A nanobody against a Pseudonocardia transposase domain protein

The target, a transposase IS111A/IS1328/IS1533 N-terminal domain-containing protein from Pseudonocardia: MVDVATHAGERTFEVVAWLSERHLVLYVPEIEAATTAAAMPDAEDAARSLIVDLTGLDPAAVRCEIRLGRARGGLGGPPLPAV

The starting binder, a 119-residue nanobody: QVQLAETGGGLVQPGGARTLSCAASESILRFLFMGWYRQAPGKPRELVAEISTAGSTEYGDSLKGRFTISRDNAANTVNLQMNNLAPEDTALYYCNAMRVRGGGIHSYWGQGTQVTVSS

Predicted starting complex, target first:
């Protein structure tokens, strides 16, 4: 059985945020997924929605710690195949 | 390994419509972007449409609003509705998915599906 704290407590997810040319990107390392938001005031809601959709957790039990990340290159669109 | 499978290509008459579908081997919610690119003989590959995890969309400049990208979370597919097709739309259409993972950006491509608009 998983520990009792998981059933009663909140789950905190690190979120790494950075701007690309066209998007505010929000990466959640624990679930290996990312989403976009229009601006920083929208970031927590966007990240929470992604986490809920992928984990099935109650939205009220999800906390996000949003940190500014280093630029990860141009994420304005997908890169073309290398070869 | 992520696999993308395109369906819906084939021969179509000018003015006709066609829907392309891309099925992914894992949840499409894990991809920051999914989309469609196309390449006609002798031309560079170009963006047709992309959709983000959040549902925002972008389209290539030359499409004049004739194409619509959407995703179907229940079917785990990304779809491209193409309307009013013309011979200039003849190309190999590729599904693409992009994921941010660990310290990098990972891009995955389907094998492509041919759309041919007869003149």
């Amino acid at each position: 059985m998983v520990d009792v704290a998981t059933h009663a407590g909140e789950r905190t997810f690190e979120v790494v945020a950075w701007l690309s040319e066209r998007h505010l990107v929000l990466y959640v390392p624990e679930i290996e997924a990312a989403t976009t938001a229009a601006a920083m005031p929208d970031a927590e809601d966007a990240a929470r929605s992604l986490i809920v959709d992928l984990t099935g957790l109650d939205p009220a039990a999800v906390r996000c710690e949003i940190r500014l990340g280093r630029a990860r290159g141009g994420l304005g669109g997908p890169p073309l195949p290398a070869v | 390994q992520v696999q993308l499978a395109e369906t819906g290509g084939g021969l179509v008459q000018p003015g006709g419509a066609r829907t392309l579908s891309c099925a992914a081997s894992e949840s499409i919610l894990r991809f920051l972007f999914m989309g469609w690119y196309r390449q006609a003989p002798g031309k560079p590959r170009e963006l047709v449409a992309e959709i983000s995890t959040a549902g925002s969309t972008e389209y290539g400049d030359s499409l004049k609003g004739r194409f619509t990208i959407s995703r179907d979370n229940a079917a785990n597919t990304v779809n491209l509705q193409m309307n009013n097709l013309a011979p200039e739309d003849t190309a190999l259409y590729y599904c693409n998915a992009m994921r941010v993972r660990g310290g990098g950006i990972h891009s995955y491509w389907g094998q492509g599906t041919q759309v041919t608009v007869s003149s």

The site on the target spanned strands bearing W18, Y27 and E32 to T36, helical residues including P29 and L54, and loops around R22 and from R70 to P81. Numbering ran sequentially along each chain, without an antibody scheme. Every structure and every shift in binding came from computation, not experiment.

Each trial mutated the template, meaning the best binder so far. The first template had no reliable pose on the target, so its contacts were unknown.

Trial 1. S27V+R99K put a branched hydrophobic residue in CDR1 and exchanged one positive side chain for another in CDR3. Computed binding went down. The pose remained uncertain, so no contact could explain the drop.

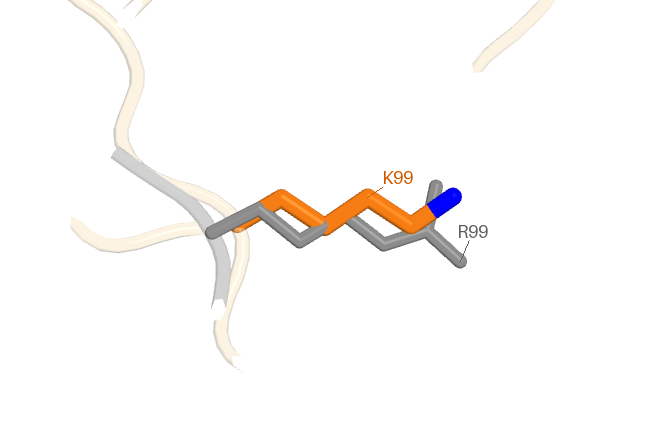
R99K, with the old binder laid onto the new pose and no target residue near enough to draw; close-ups show old side chains gray, new ones orange and target residues blue. Here and below, any dashes link polar atoms that lie close in one sampled model; a bond that most other predictions lack is treated as absent in the text.

Trial 2. S27G removed the same serine's side chain, allowing more backbone freedom. Computed binding held about level, and the binder still found no definite placement.

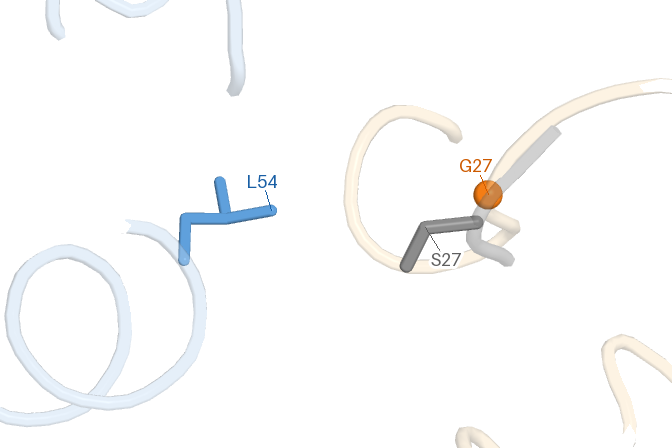
S27G, with target L54.

Trial 3. S27P+L32F constrained the CDR1 backbone and enlarged a nearby leucine into an aromatic residue. This was a poorer predicted binder. Without a dependable pose, the cause stayed unknown.

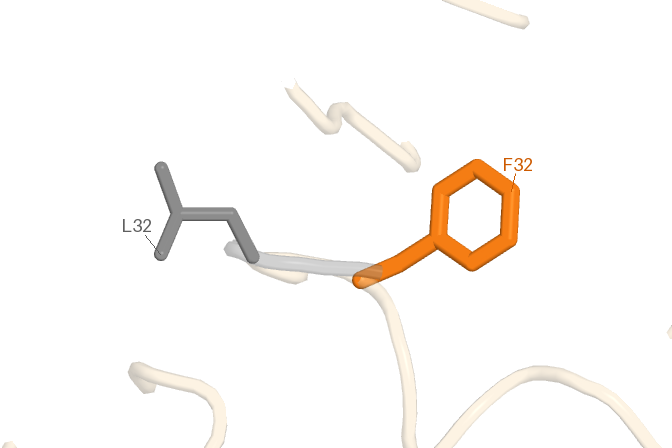
L32F, with the old binder laid onto the new pose and no target residue within drawing range.

Trial 4. T53S+G104I trimmed a methyl group from CDR2 and added bulk to a glycine stretch in CDR3. Computed binding fell. No trustworthy interface emerged, and neither mutation could be singled out.

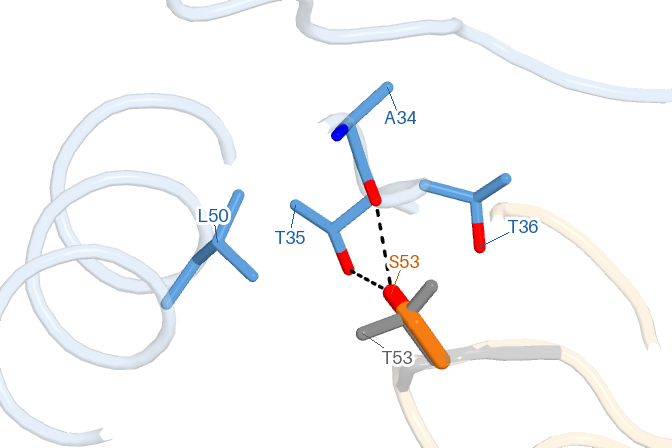
T53S, with target A34, T35, T36 and L50.

Trial 5. G103F+S107N gave CDR3 an aromatic ring and an amide. Computed binding hardly moved. F103 only grazed target R72 and P78, while N107 found no lasting partner, so the template stayed.

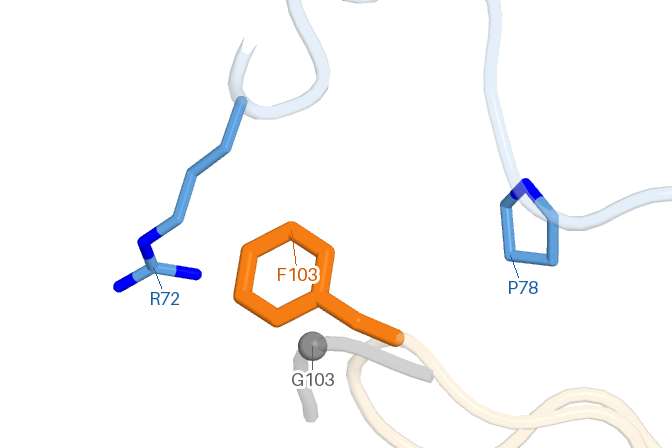
G103F, with target R72 and P78.

Trial 6. E58L+M98W removed a negative charge from CDR2 and placed a large ring in CDR3. The result was a comparable predicted binder, again with an unresolved pose.

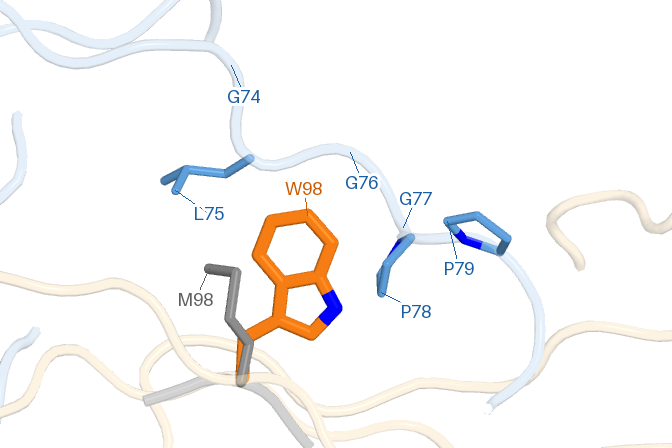
M98W, with target G74 through P79.

Trial 7. A54S+S107N added a hydroxyl to CDR2 and repeated the CDR3 asparagine. Computed binding was essentially unchanged, and the binder's position remained in doubt.

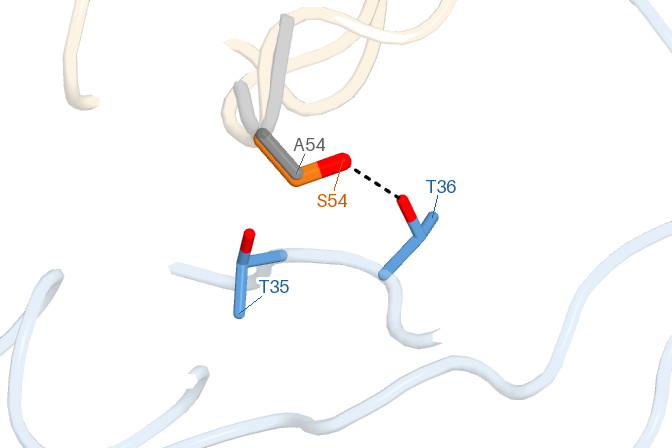
A54S, with target T35 and T36.

Trial 8. G102N+G103F replaced neighboring CDR3 glycines, neither with known contacts. Computed binding went up, and this became the template. The backbone of N102 hydrogen-bonded to target Y27 and E32. F103 made its own backbone bond to Y27 and packed against that tyrosine and target P29. Losing two glycines may have steadied the loop while the ring supplied a nonpolar face. F103 had brought no gain alongside S107N, which hinted that its neighbor mattered, but neither mutation was tested alone.

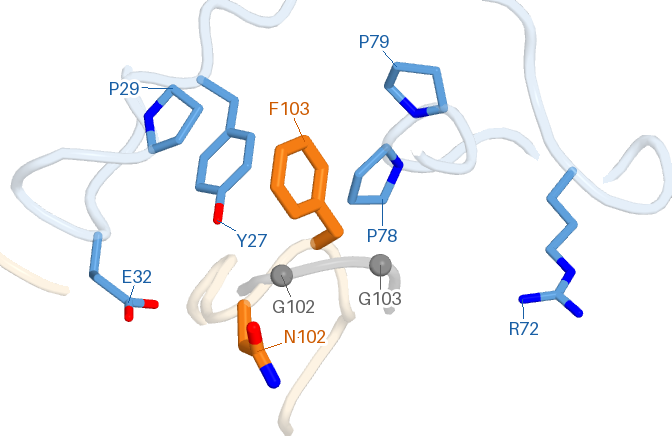
G102N+G103F, with target Y27, P29, E32, R72, P78 and P79.

Trial 9. R30D reversed the charge of a CDR1 arginine that hydrogen-bonded to the backbone of target I31 and lay against target L54. Computed binding dropped steeply, and the pose became unreliable. A short aspartate probably could neither donate that bond nor cover the leucine, and target E32 may have repelled it.

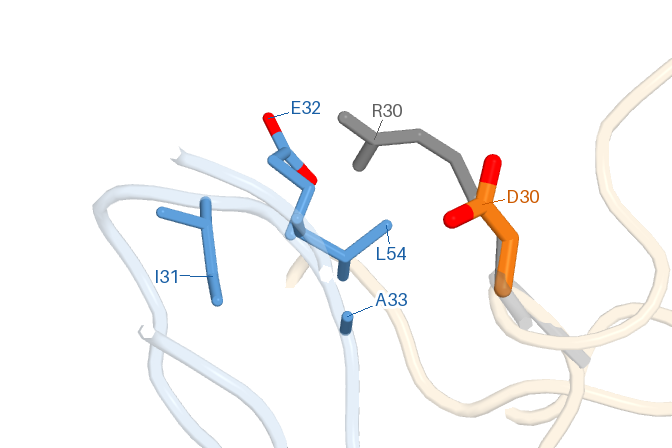
R30D laid onto the earlier pose, with target I31, E32, A33 and L54.

Trial 10. A54D+I105V changed a CDR2 alanine that brushed target T35 and T36, and a CDR3 isoleucine resting on target P78. The pair made a poorer predicted binder. D54 hydrogen-bonded to T36, but binder S52 lost its bond to that threonine, and V105 kept no steady contact. The new bond apparently just replaced an old one while packing was lost.

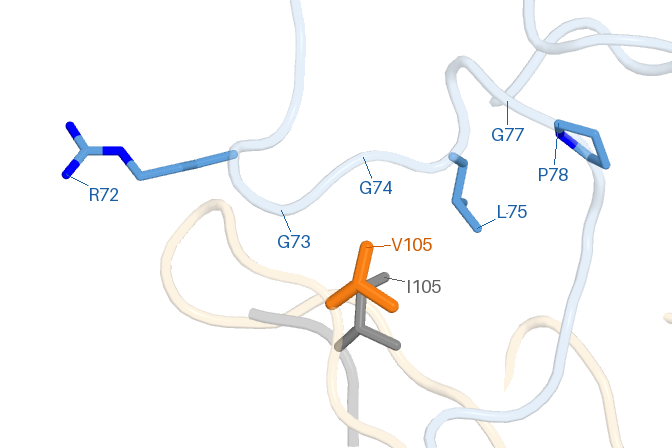
I105V, with target R72 through L75, G77 and P78.

Trial 11. F33Y+I105V added a hydroxyl to the CDR1 ring that packed on target H23, and again shortened the isoleucine on target P78. Computed binding stayed about where it was. Y33 kept its packing and added a hydrogen bond to H23, while V105 remained on P78. The extra bond brought no evident net gain, and neither mutation was kept here.

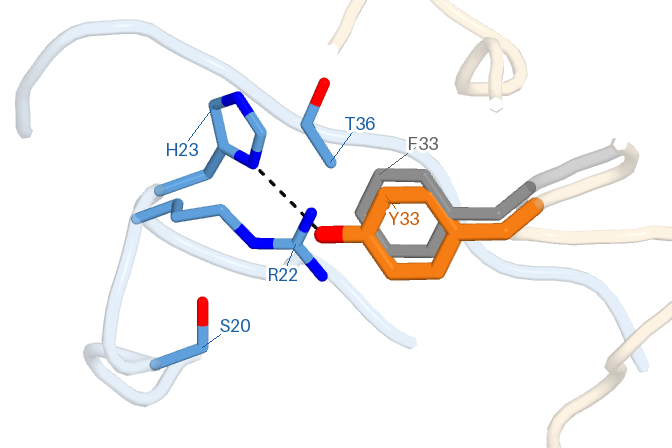
F33Y, with target S20, R22, H23 and T36.

Trial 12. F33Y+G104D paired the same change beside target H23 with an acid in place of a CDR3 glycine that skimmed target P78. A better predicted binder resulted, and both mutations were carried forward. Y33 again bonded to H23, and D104 formed a salt bridge with target R72. Binder I105 now packed on target G73, and framework W109 on P78. Given trial 11, the charge pair seemed the likelier contributor, although G104D was never isolated.

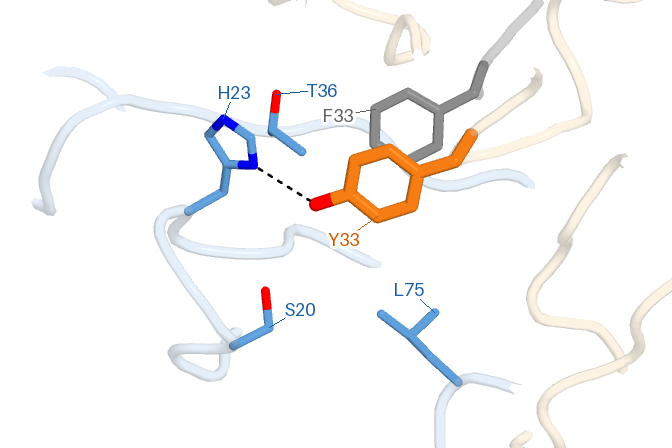
F33Y, with target S20, H23, T36 and L75.

Trial 13. I105V, now alone, shortened the isoleucine lying against target G73. Computed binding rose, and the valine joined the template. V105 made a backbone-to-backbone hydrogen bond with target R72 and packed on target G73 and L75, while binder Y33 also reached L75. The smaller side chain may have let the two loops close together. Its earlier pairings had brought no gain, so the benefit plausibly depended on the setting created with D104.

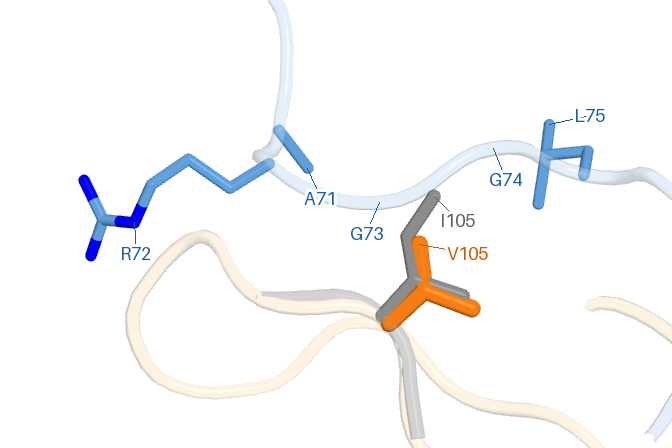
I105V, with target A71 through L75.

Trial 14. L29F+Y33K altered two CDR1 residues: the leucine packed on target D53 and L54, and the tyrosine bonded to target H23 and packed on H23 and L75. This was a far poorer predicted binder, with no dependable pose. Phenylalanine may have crowded the helix, or lysine may have missed the ring's packing while bringing positive charge near target R22.

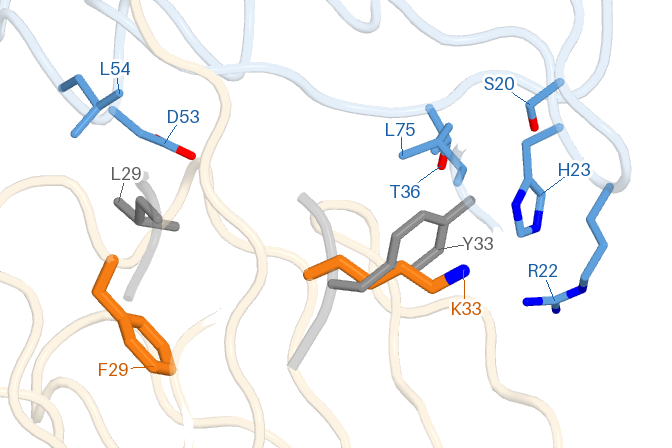
L29F+Y33K laid onto the earlier pose, with target S20, R22, H23, T36, D53, L54 and L75.

Trial 15. S56L+F103I replaced a CDR2 serine lightly touching target H23 and T36, and the phenylalanine that packed on target Y27 and P29 and made backbone bonds to target Y27 and R72. Computed binding went down sharply. L56 packed on target H23, T36 and A37, and binder Y33 and S52 gained packing on T36. However, I103 retained only its packing on Y27. Binder L32 and Y33 also left target L75, and framework R45 left target P81. Losing the ring may have loosened the hold on that long loop, though the leucine could also have shifted the binder.

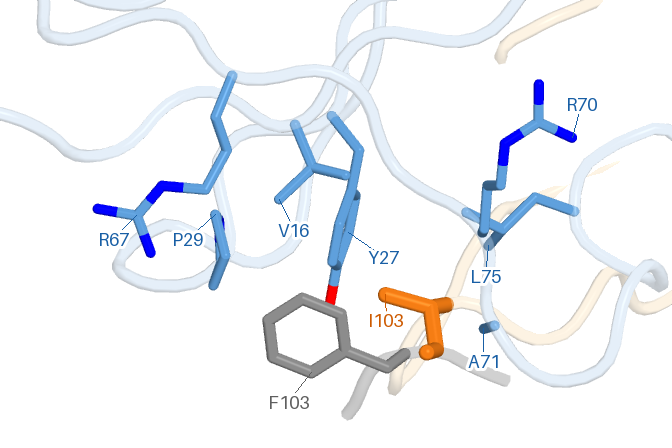
F103I, with target V16, Y27, P29, R67, R70, A71 and L75.

Trial 16. E58K reversed the charge of a CDR2 glutamate that formed a salt bridge with target R22. Computed binding declined. K58 sat near the arginine, and binder Y33 lost its packing on target L75. Trading attraction for repulsion was the likely cause.

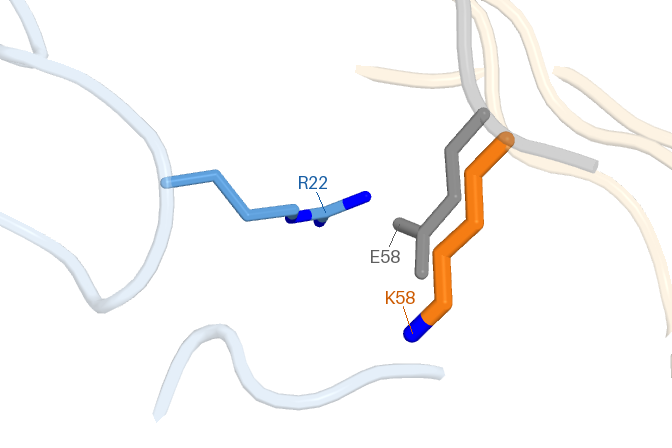
E58K, with target R22.

Trial 17. S56D+F103R put an acid at the serine near target H23 and T36, and a base at the phenylalanine contacting target Y27, P29 and R72. The variant was a much poorer predicted binder, and its pose was uncertain. Arginine probably suited the nonpolar contacts badly and may have been repelled by nearby target arginines. As in trial 15, position 56 changed too, so the blame could not be divided.

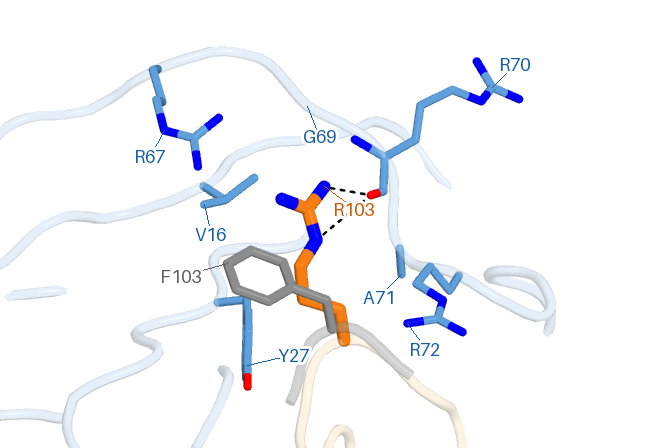
F103R, with target V16, Y27, R67 and G69 through R72.

The best design came from trial 13 and carried F33Y+G102N+G103F+G104D+I105V. It was a far better predicted binder than the start, with a modelled interface of moderate confidence.

Its sequence: QVQLAETGGGLVQPGGARTLSCAASESILRFLYMGWYRQAPGKPRELVAEISTAGSTEYGDSLKGRFTISRDNAANTVNLQMNNLAPEDTALYYCNAMRVRNFDVHSYWGQGTQVTVSS

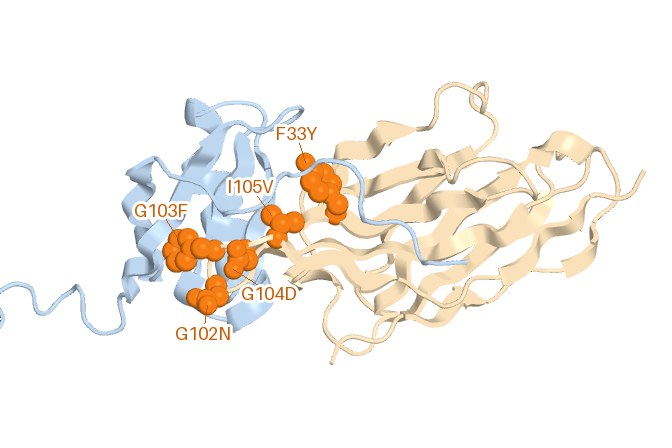
The final complex, with the target pale blue, the binder pale orange and side chains that differ from the start as orange spheres.

The predictions favored a CDR3 that joined backbone hydrogen bonds with fitted side chains: asparagine at 102, an aromatic ring at 103 against target Y27 and P29, an acid at 104 for target R72 and, in that setting, a compact valine at 105 against target G73 and L75. In CDR1 they favored a long hydrogen-bond donor at 30 for the target I31 backbone, and they retained leucine at 29 beside target L54 and a ring at 33 on target H23.

Opposite charges completed the modelled interface, with binder E50 and E58 facing target R22, and binder R99 and R101 facing target E32. Binder L32 and M98 covered target L75, and framework Y37 and W109 covered target P78, although these contacts were not individually tested.

The clearest things to avoid, by prediction, were an acid at 30 and a base at 58. Giving up the ring at 33 or 103 also accompanied large predicted losses, though always alongside a second mutation.